Target, ribosomal silencing factor RsfS (Terrabacteria group): MFTRNVYNLNMSKSTILENYARMVTDIASENLGEEIVLLDTGEISLFSEFSILITGQTDRHLESLSQKIMREMKKSGNKIHHKEGSGKTGWILLDYFGLSVHILLDEKRNNYDLESLWSSAKEIVRIH

Starting minibinder: MLKDEIREIFPEADPEEMIDIFVALEAAYHDARKRDEEEGGLSREELIEIALEYAERQLRRYGPQYADIDRELLRRALEAIFRRQQ

This is the structural model for those sequences.
């Protein structure tokens, strides 16, 4: 008797999370986020199967982006697990259990150079 | 979950410091794994020491508040990381 293929279930869950990640990139783009990148970090990152980088222009813009993302994700059934940082610190990290969303001022993004850290990751989306 | 375990190791870190810690640990793990790929045969203990030195160096670059970071808390976090990475 063949009940269920665990491999297919894992691919389905990963596909669902990627769809959420793509939704986040769309929200960020629609709300004037810049240099939006979605990376498949599942083979190289300790924490996240997918990682998103978004540049915001001001402390307030970082907060606005984070609030819009959290609202739309919740409407779609994906409640945030944890949030670190703030607009005042110049870096907000949203944790969605395997999806990490980094919203940063340009200064922070350049100084930490996360794309170099994950340079071997597959780039799924890039929006200027 | 690994991030939650790390948060528990650093209960005095504020949310901004937690971001720096996550990034430093990830960079340190990646550096140690790259070294192992190039040299081969590094023990778990050797990888942890390599990563520990790297993480301390990265955090000190991120800000002066990390000059006194507790090395043993970083080691505990790295031990948790390498334990989960079989």
């Amino acid at each position: 008797m063949f009940t269920r293929n665990v491999y297919n279930l894992n691919m389905s869950k990963s596909t669902i999370l990627e769809n959420y990640a793509r939704m986040v990139t769309d929200i960020a783009s629609e709300n004037l986020g810049e240099e939006i990148v979605l990376l498949d970090t599942g083979e190289i990152s300790l924490f996240s199967e997918f990682s998103i980088l978004i540049t915001g222009q001001t402390d307030r813009h970082l907060e606005s982006l984070s609030q819009k993302i959290m609202r739309e994700m919740k409407k779609s059934g994906n409640k945030i697990h944890h949030k670190e940082g703030s607009g005042k610190t110049g870096w907000i990290l949203l944790d969605y259990f395997g999806l990490s969303v980094h919203i940063l001022l340009d200064e922070k993004r350049n100084n930490y150079d996360l794309e170099s850290l994950w340079s071997s990751a597959k780039e799924i989306v890039r929006i200027h | 979950m690994l991030k939650d375990e790390i948060r528990e190791i650093f209960p005095e870190a504020d949310p901004e410091e937690m971001i720096d810690i996550f990034v430093a640990l990830e960079a340190a793990y990646h550096d140690a794994r790259k070294r192992d790929e190039e040299e081969g045969g590094l023990s778990r203990e050797e990888l942890i020491e390599i990563a520990l030195e790297y993480a301390e160096r990265q955090l000190r670059r991120y800000g002066p508040q990390y000059a006194d970071i507790d090395r043993e808390l970083l080691r505990r976090a790295l031990e948790a990381i390498f334990r989960r990475q079989q």

All structures here were modeled, and every effect on binding is a prediction rather than a measurement.

The first mutant, I19V, ranked far worse than the starting design, which remained the baseline. In the binder's helix 2, I19 had rested against E84, W91 and L93 on the target's strands. Valine, shorter by a carbon, still reached E84 and W91 but not L93. Nearby, binder D20 stopped packing against target Y112, and binder V23 shifted from target L114 to Y112. The smaller side chain probably left this largely hydrophobic patch underfilled.

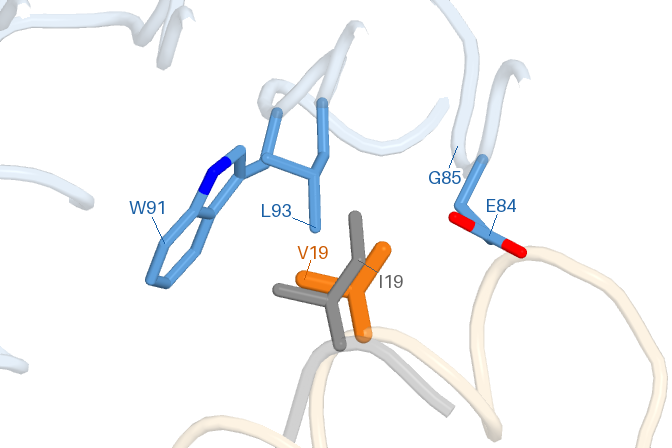
Binder I19V with target E84, G85, W91 and L93, showing the old side chain in gray, the new one in orange and target residues in blue. The close-ups each come from a single predicted structure, whose polar contacts are dashed; a bond that most other predictions lack is treated as absent in the text.

P15R, also in helix 2, gave a large predicted loss. Proline and arginine both lay against target E84, so the contacts did not explain the result. No salt bridge formed despite the opposite charges, and proline's rigid backbone may have helped shape this end of the helix.

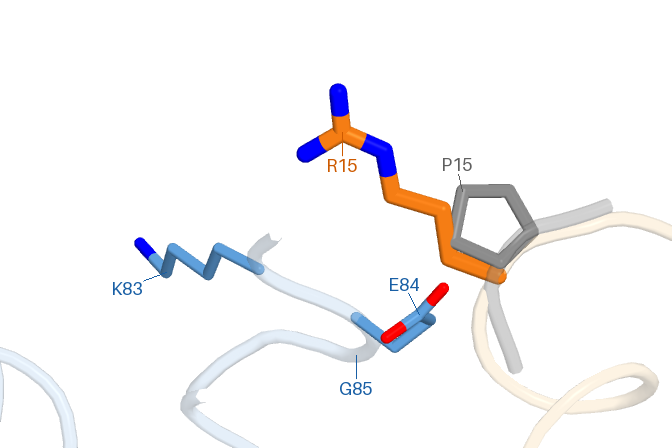
Binder P15R beside target K83, E84 and G85.

F22Y in helix 2 was predicted to be deleterious. The ring stayed against target F47, but binder R7 lost its salt bridge to target D95. The added hydroxyl may have been poorly suited to a nonpolar contact, since burying a polar group is costly without a hydrogen-bond partner.

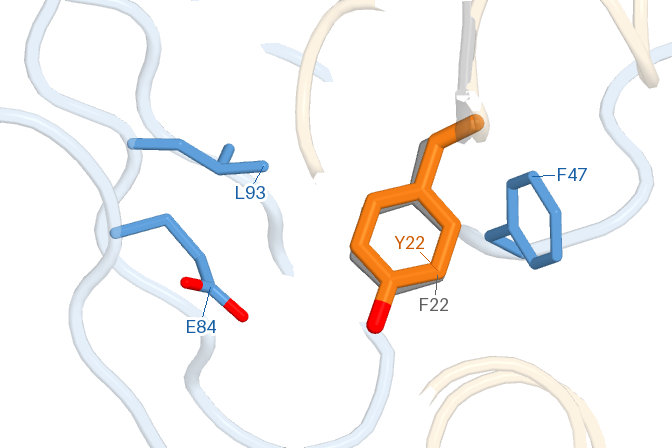
Binder F22Y with target F47, E84 and L93.

With F22L, the predicted effect was strongly negative. Leucine also touched target F47, and binder M18 gained contact with target E84, so no missing contact accounted for the drop. Taken with the tyrosine mutant, this suggested that the position favored a side chain that was both aromatic and nonpolar.

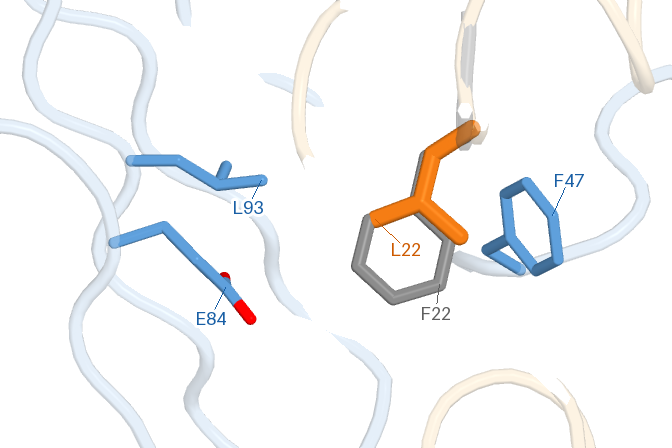
Binder F22L near target F47, E84 and L93.

R7E, in the binder's helix 1, was predicted to be highly damaging. R7 had lain against target H82 and formed salt bridges with target E84 and D95, whereas the mutant could not be placed reliably on the target. Reversing the charge presumably turned attraction to those carboxylates into repulsion.

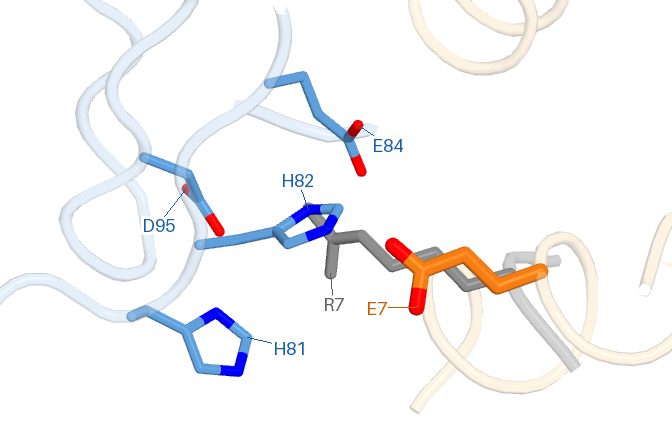
Binder R7E with target H81, H82, E84 and D95.

M1S, at the binder's N terminus, was predicted to be beneficial and became the baseline. Methionine had leaned on target F97, while serine made no lasting contact with the target. Binder K3, however, now packed against target D95, formed a salt bridge with it and hydrogen-bonded to the backbone of target F97. The benefit therefore seemed indirect, with the smaller residue perhaps leaving room for the lysine to settle.

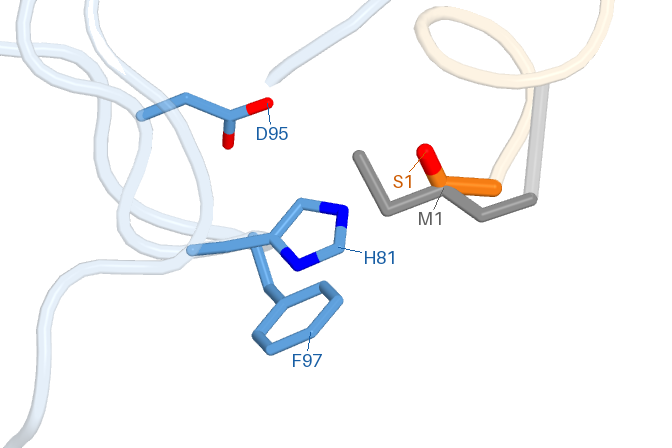
Binder M1S near target H81, D95 and F97.

R7P ranked far worse than the new M1S baseline. Proline only grazed target H82 and offered nothing in place of the salt bridges to target E84 and D95. Binder K3 also lost its hydrogen bond to the target F97 backbone, and binder D4 its packing against target H81. Besides removing the charge, proline may have distorted helix 1, as it lacks the backbone NH used in helical hydrogen bonds.

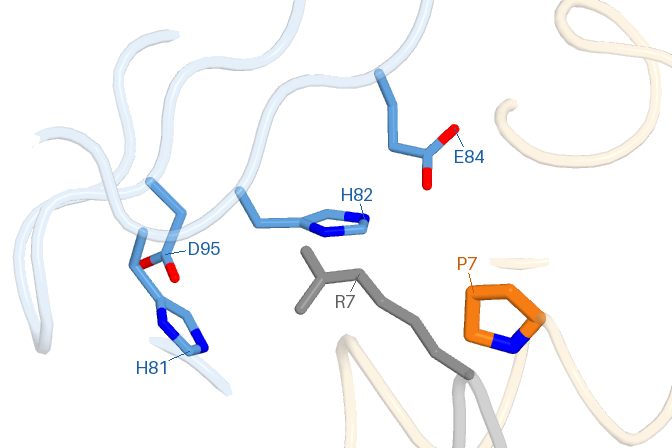
Binder R7P alongside target H81, H82, E84 and D95.

A large predicted loss followed from I19D. Where isoleucine had fitted against target E84, W91 and L93, the aspartate mutant yielded no dependable binding arrangement. A short, charged side chain was probably a poor match for the nonpolar W91 and L93, and may also have been repelled by E84.

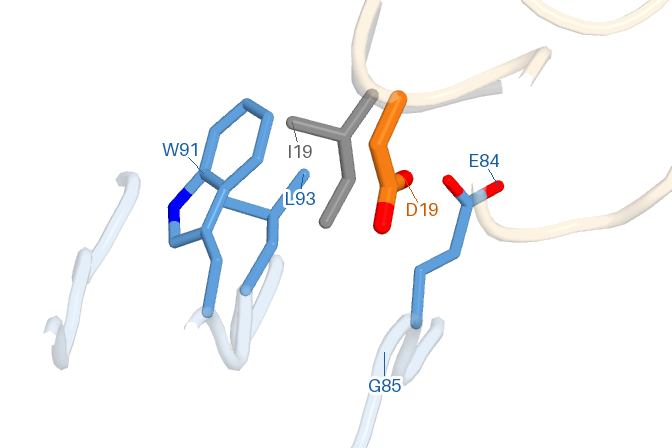
Binder I19D with target E84, G85, W91 and L93.

Y62F, in the binder's helix 3, ranked worse. Either ring packed against target Y112, and the contacts gave no reason for the difference. The tyrosine hydroxyl might have mattered for solvation or for the binder's own structure.

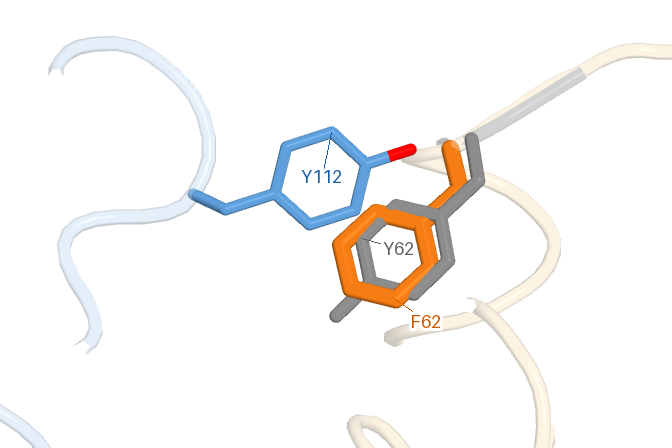
Binder Y62F next to target Y112.

K3R in helix 1 produced a predicted gain and joined M1S in the baseline. Like lysine, arginine packed against target F47 and hydrogen-bonded to target S100. It gave up the interactions with target D95 and the F97 backbone, and reached target L93 instead. Binder S1 now touched target F97, while binder H30 left target L117. Arginine's longer reach and flat guanidinium group may have fitted this partly hydrophobic site well enough to outweigh the lost salt bridge.

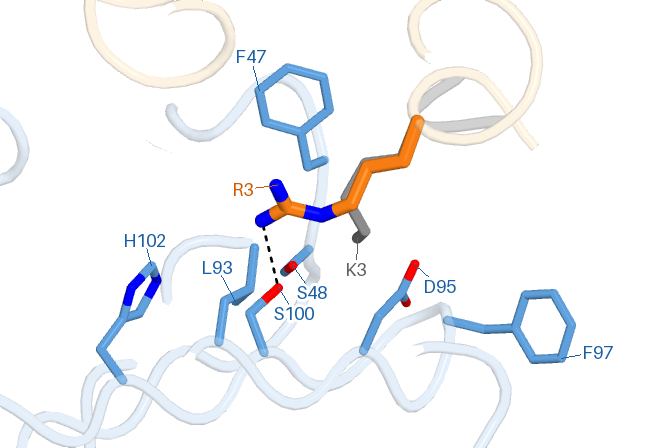
Binder K3R among target F47, S48, L93, D95, F97, S100 and H102.

Against the baseline carrying M1S and K3R, E26A was predicted to be strongly deleterious. From helix 2, E26 had hydrogen-bonded to target S45, W118 and the backbone of L46, while packing against target S45, L46, F47, L117 and W118. With alanine, no trustworthy model of the complex emerged. The glutamate appeared to be an anchor between a target loop and helix, a role that a methyl group could not fill.

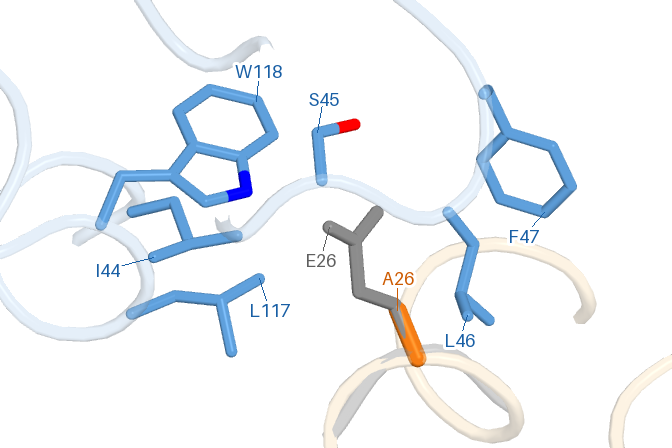
Binder E26A overlaid on the earlier design's pose, with target I44, S45, L46, F47, L117 and W118.

D68S in helix 4 was predicted to be neutral and was not carried forward. Neither aspartate nor serine engaged the target consistently, which probably explained why the charge mattered so little. Binder H30 regained contact with target L117, without an evident benefit.

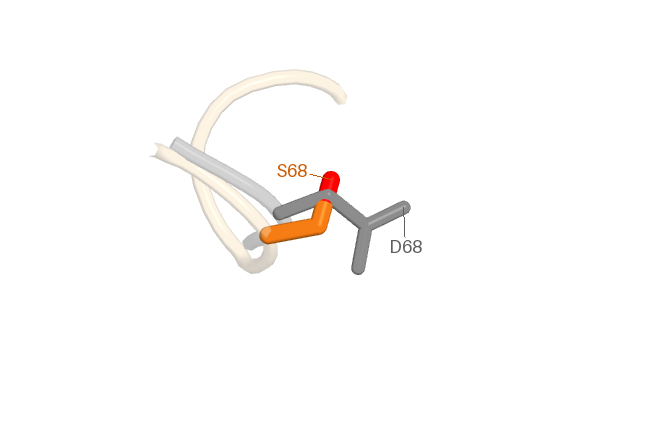
Binder D68S, with no target residue near enough to draw.

The R83E mutant, altered in helix 5, ranked about level with the baseline, which was kept. Neither side chain held a stable contact with the target. Charge reversal was thus predicted to be tolerated here, in contrast to binder position 7, likely because R83 had no partner on the target to lose.

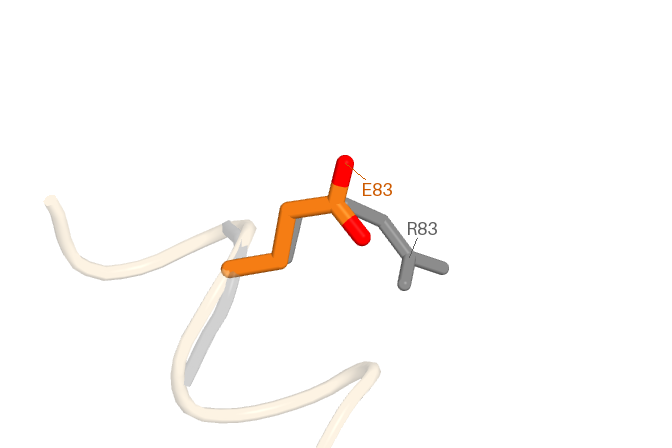
Binder R83E, with no target residue within drawing range.

For I6Y in helix 1, the predicted effect was sharply negative. Tyrosine kept isoleucine's contact with target F47, but its neighbors rearranged. Binder R7 lost its salt bridge to target D95 as binder R3 gained one, binder S1 left target F97, and binder D4 gained a hydrogen bond to target H82. The bulky ring may have pushed the helix into a less favorable position.

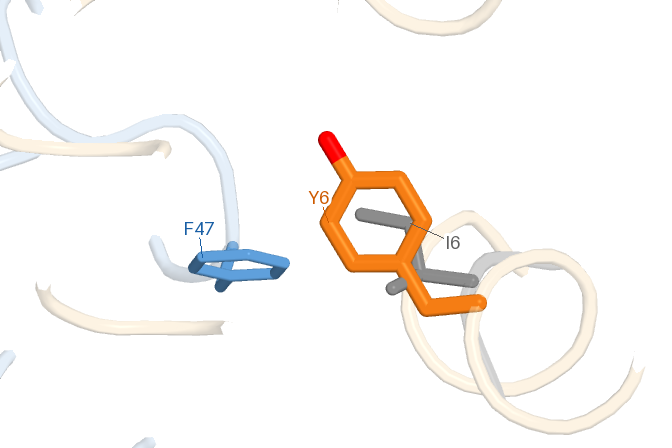
Binder I6Y beside target F47.

I19F was predicted to be damaging. Phenylalanine retained target W91 but lost isoleucine's contacts with target E84 and L93. Earlier in helix 2, binder P15 moved from target E84 to G85, and binder E16 came away from target T89. Hydrophobicity alone seemed insufficient, with the broad ring probably changing how this end of the helix sat.

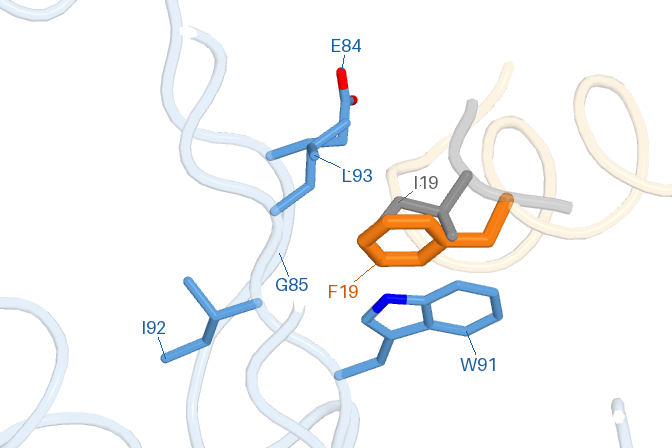
Binder I19F with target E84, G85, W91, I92 and L93.

The E26P substitution ranked far worse than the baseline. The binder's position on the target became uncertain, as it had with alanine. Proline could not reproduce glutamate's hydrogen bonds to target S45, W118 and the L46 backbone. It may also have bent helix 2, although the alanine result suggested that losing the glutamate side chain was enough.

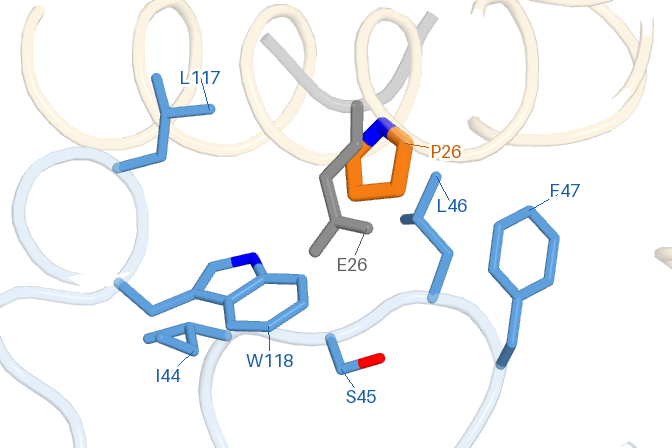
Binder E26P with target I44, S45, L46, F47, L117 and W118.

I19M led to a predicted loss. Methionine preserved the packing against target E84 and W91 but missed L93. A salt bridge from binder R3 to target D95 and contact between binder H30 and target L117 appeared, yet did not compensate. Valine, phenylalanine and methionine had all failed to touch L93, suggesting that isoleucine's particular length and branching suited this patch.

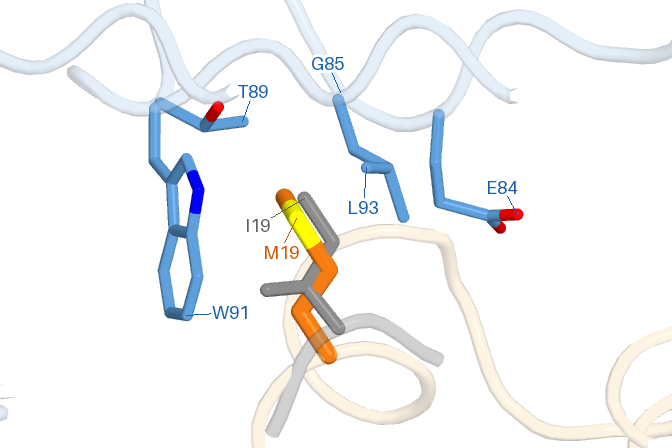
Binder I19M near target E84, G85, T89, W91 and L93.

R7F was predicted to be severely deleterious. The ring lay against target H82 and E84 but could not form arginine's salt bridges. Binder R3 paired with target D95 and touched H82, leaving target L93, while binder S1 and L2 lost target F97 and L46, respectively. Aromatic packing appeared to be a poor replacement for a positive charge at this acidic site.

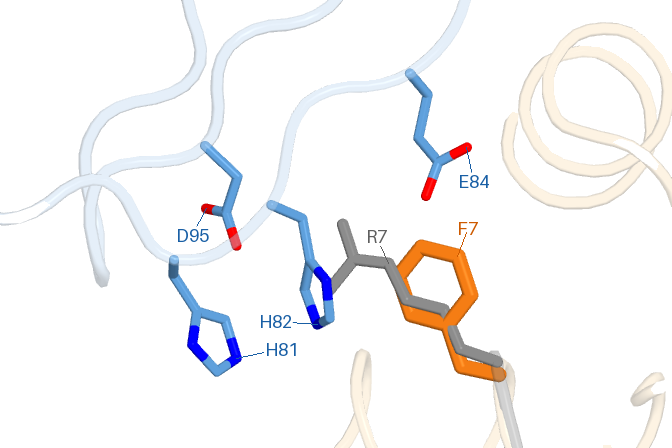
Binder R7F with target H81, H82, E84 and D95.

R7Y ranked far worse than the baseline. Tyrosine packed against target H82 and E84 and hydrogen-bonded to E84, but arginine's salt bridges were gone. Binder R3 again traded target L93 for D95, and binder S1 and L2 lost the same contacts as in R7F. Even a neutral hydrogen-bond donor apparently could not stand in for the charged group.

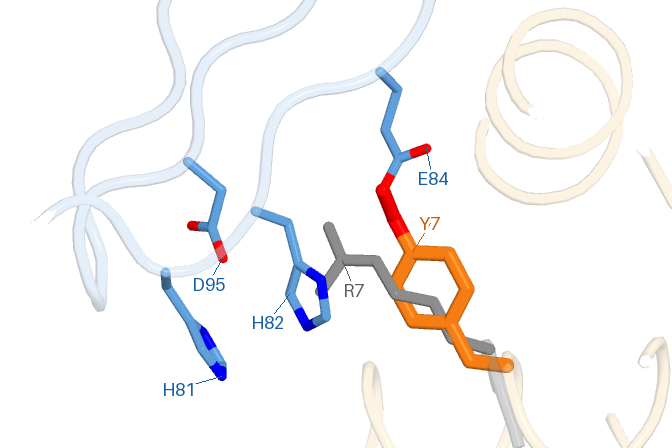
Binder R7Y beside target H81, H82, E84 and D95.

The best design overall carried M1S and K3R. It ranked far better than the starting design, and its interface was predicted with confidence.

Final sequence: SLRDEIREIFPEADPEEMIDIFVALEAAYHDARKRDEEEGGLSREELIEIALEYAERQLRRYGPQYADIDRELLRRALEAIFRRQQ

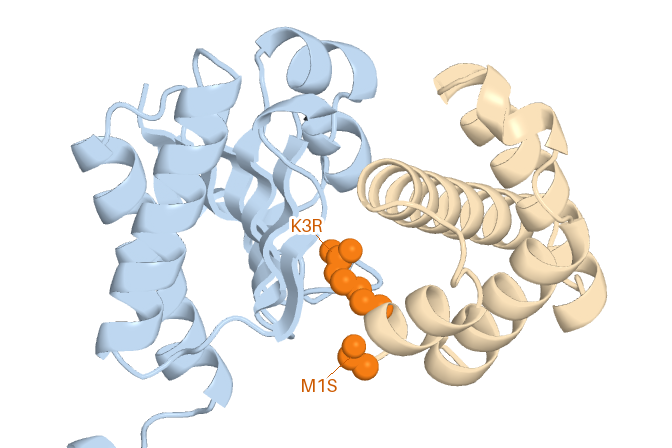
The whole final complex, with the target in pale blue, the binder in pale orange and the side chains changed by M1S and K3R as orange spheres.

The predictions favored a binder that met RsfS mainly through helices 1 and 2. Helix 1 did best with arginine at position 7, pairing with target E84 and D95, and with arginine rather than lysine at position 3, reaching target F47, L93 and S100. Serine was preferred to methionine at position 1, and isoleucine to tyrosine at position 6. In helix 2, the favored residues were glutamate at position 26 for hydrogen bonds to target S45, W118 and the L46 backbone, isoleucine at 19 against target E84, W91 and L93, and phenylalanine at 22 against target F47 and L93. Binder P15 and Y62 also ranked above the single alternative tried for each.

The changes to avoid, by these predictions, were removing or reversing the charge at binder position 7, replacing binder E26, putting a charge at position 19, and altering the size or shape of the nonpolar residues at 6, 19 and 22, where even conservative substitutions such as I19V and F22Y ranked worse. Binder positions 68 and 83, away from the interface, were predicted to tolerate the charge changes tried but gained nothing from them.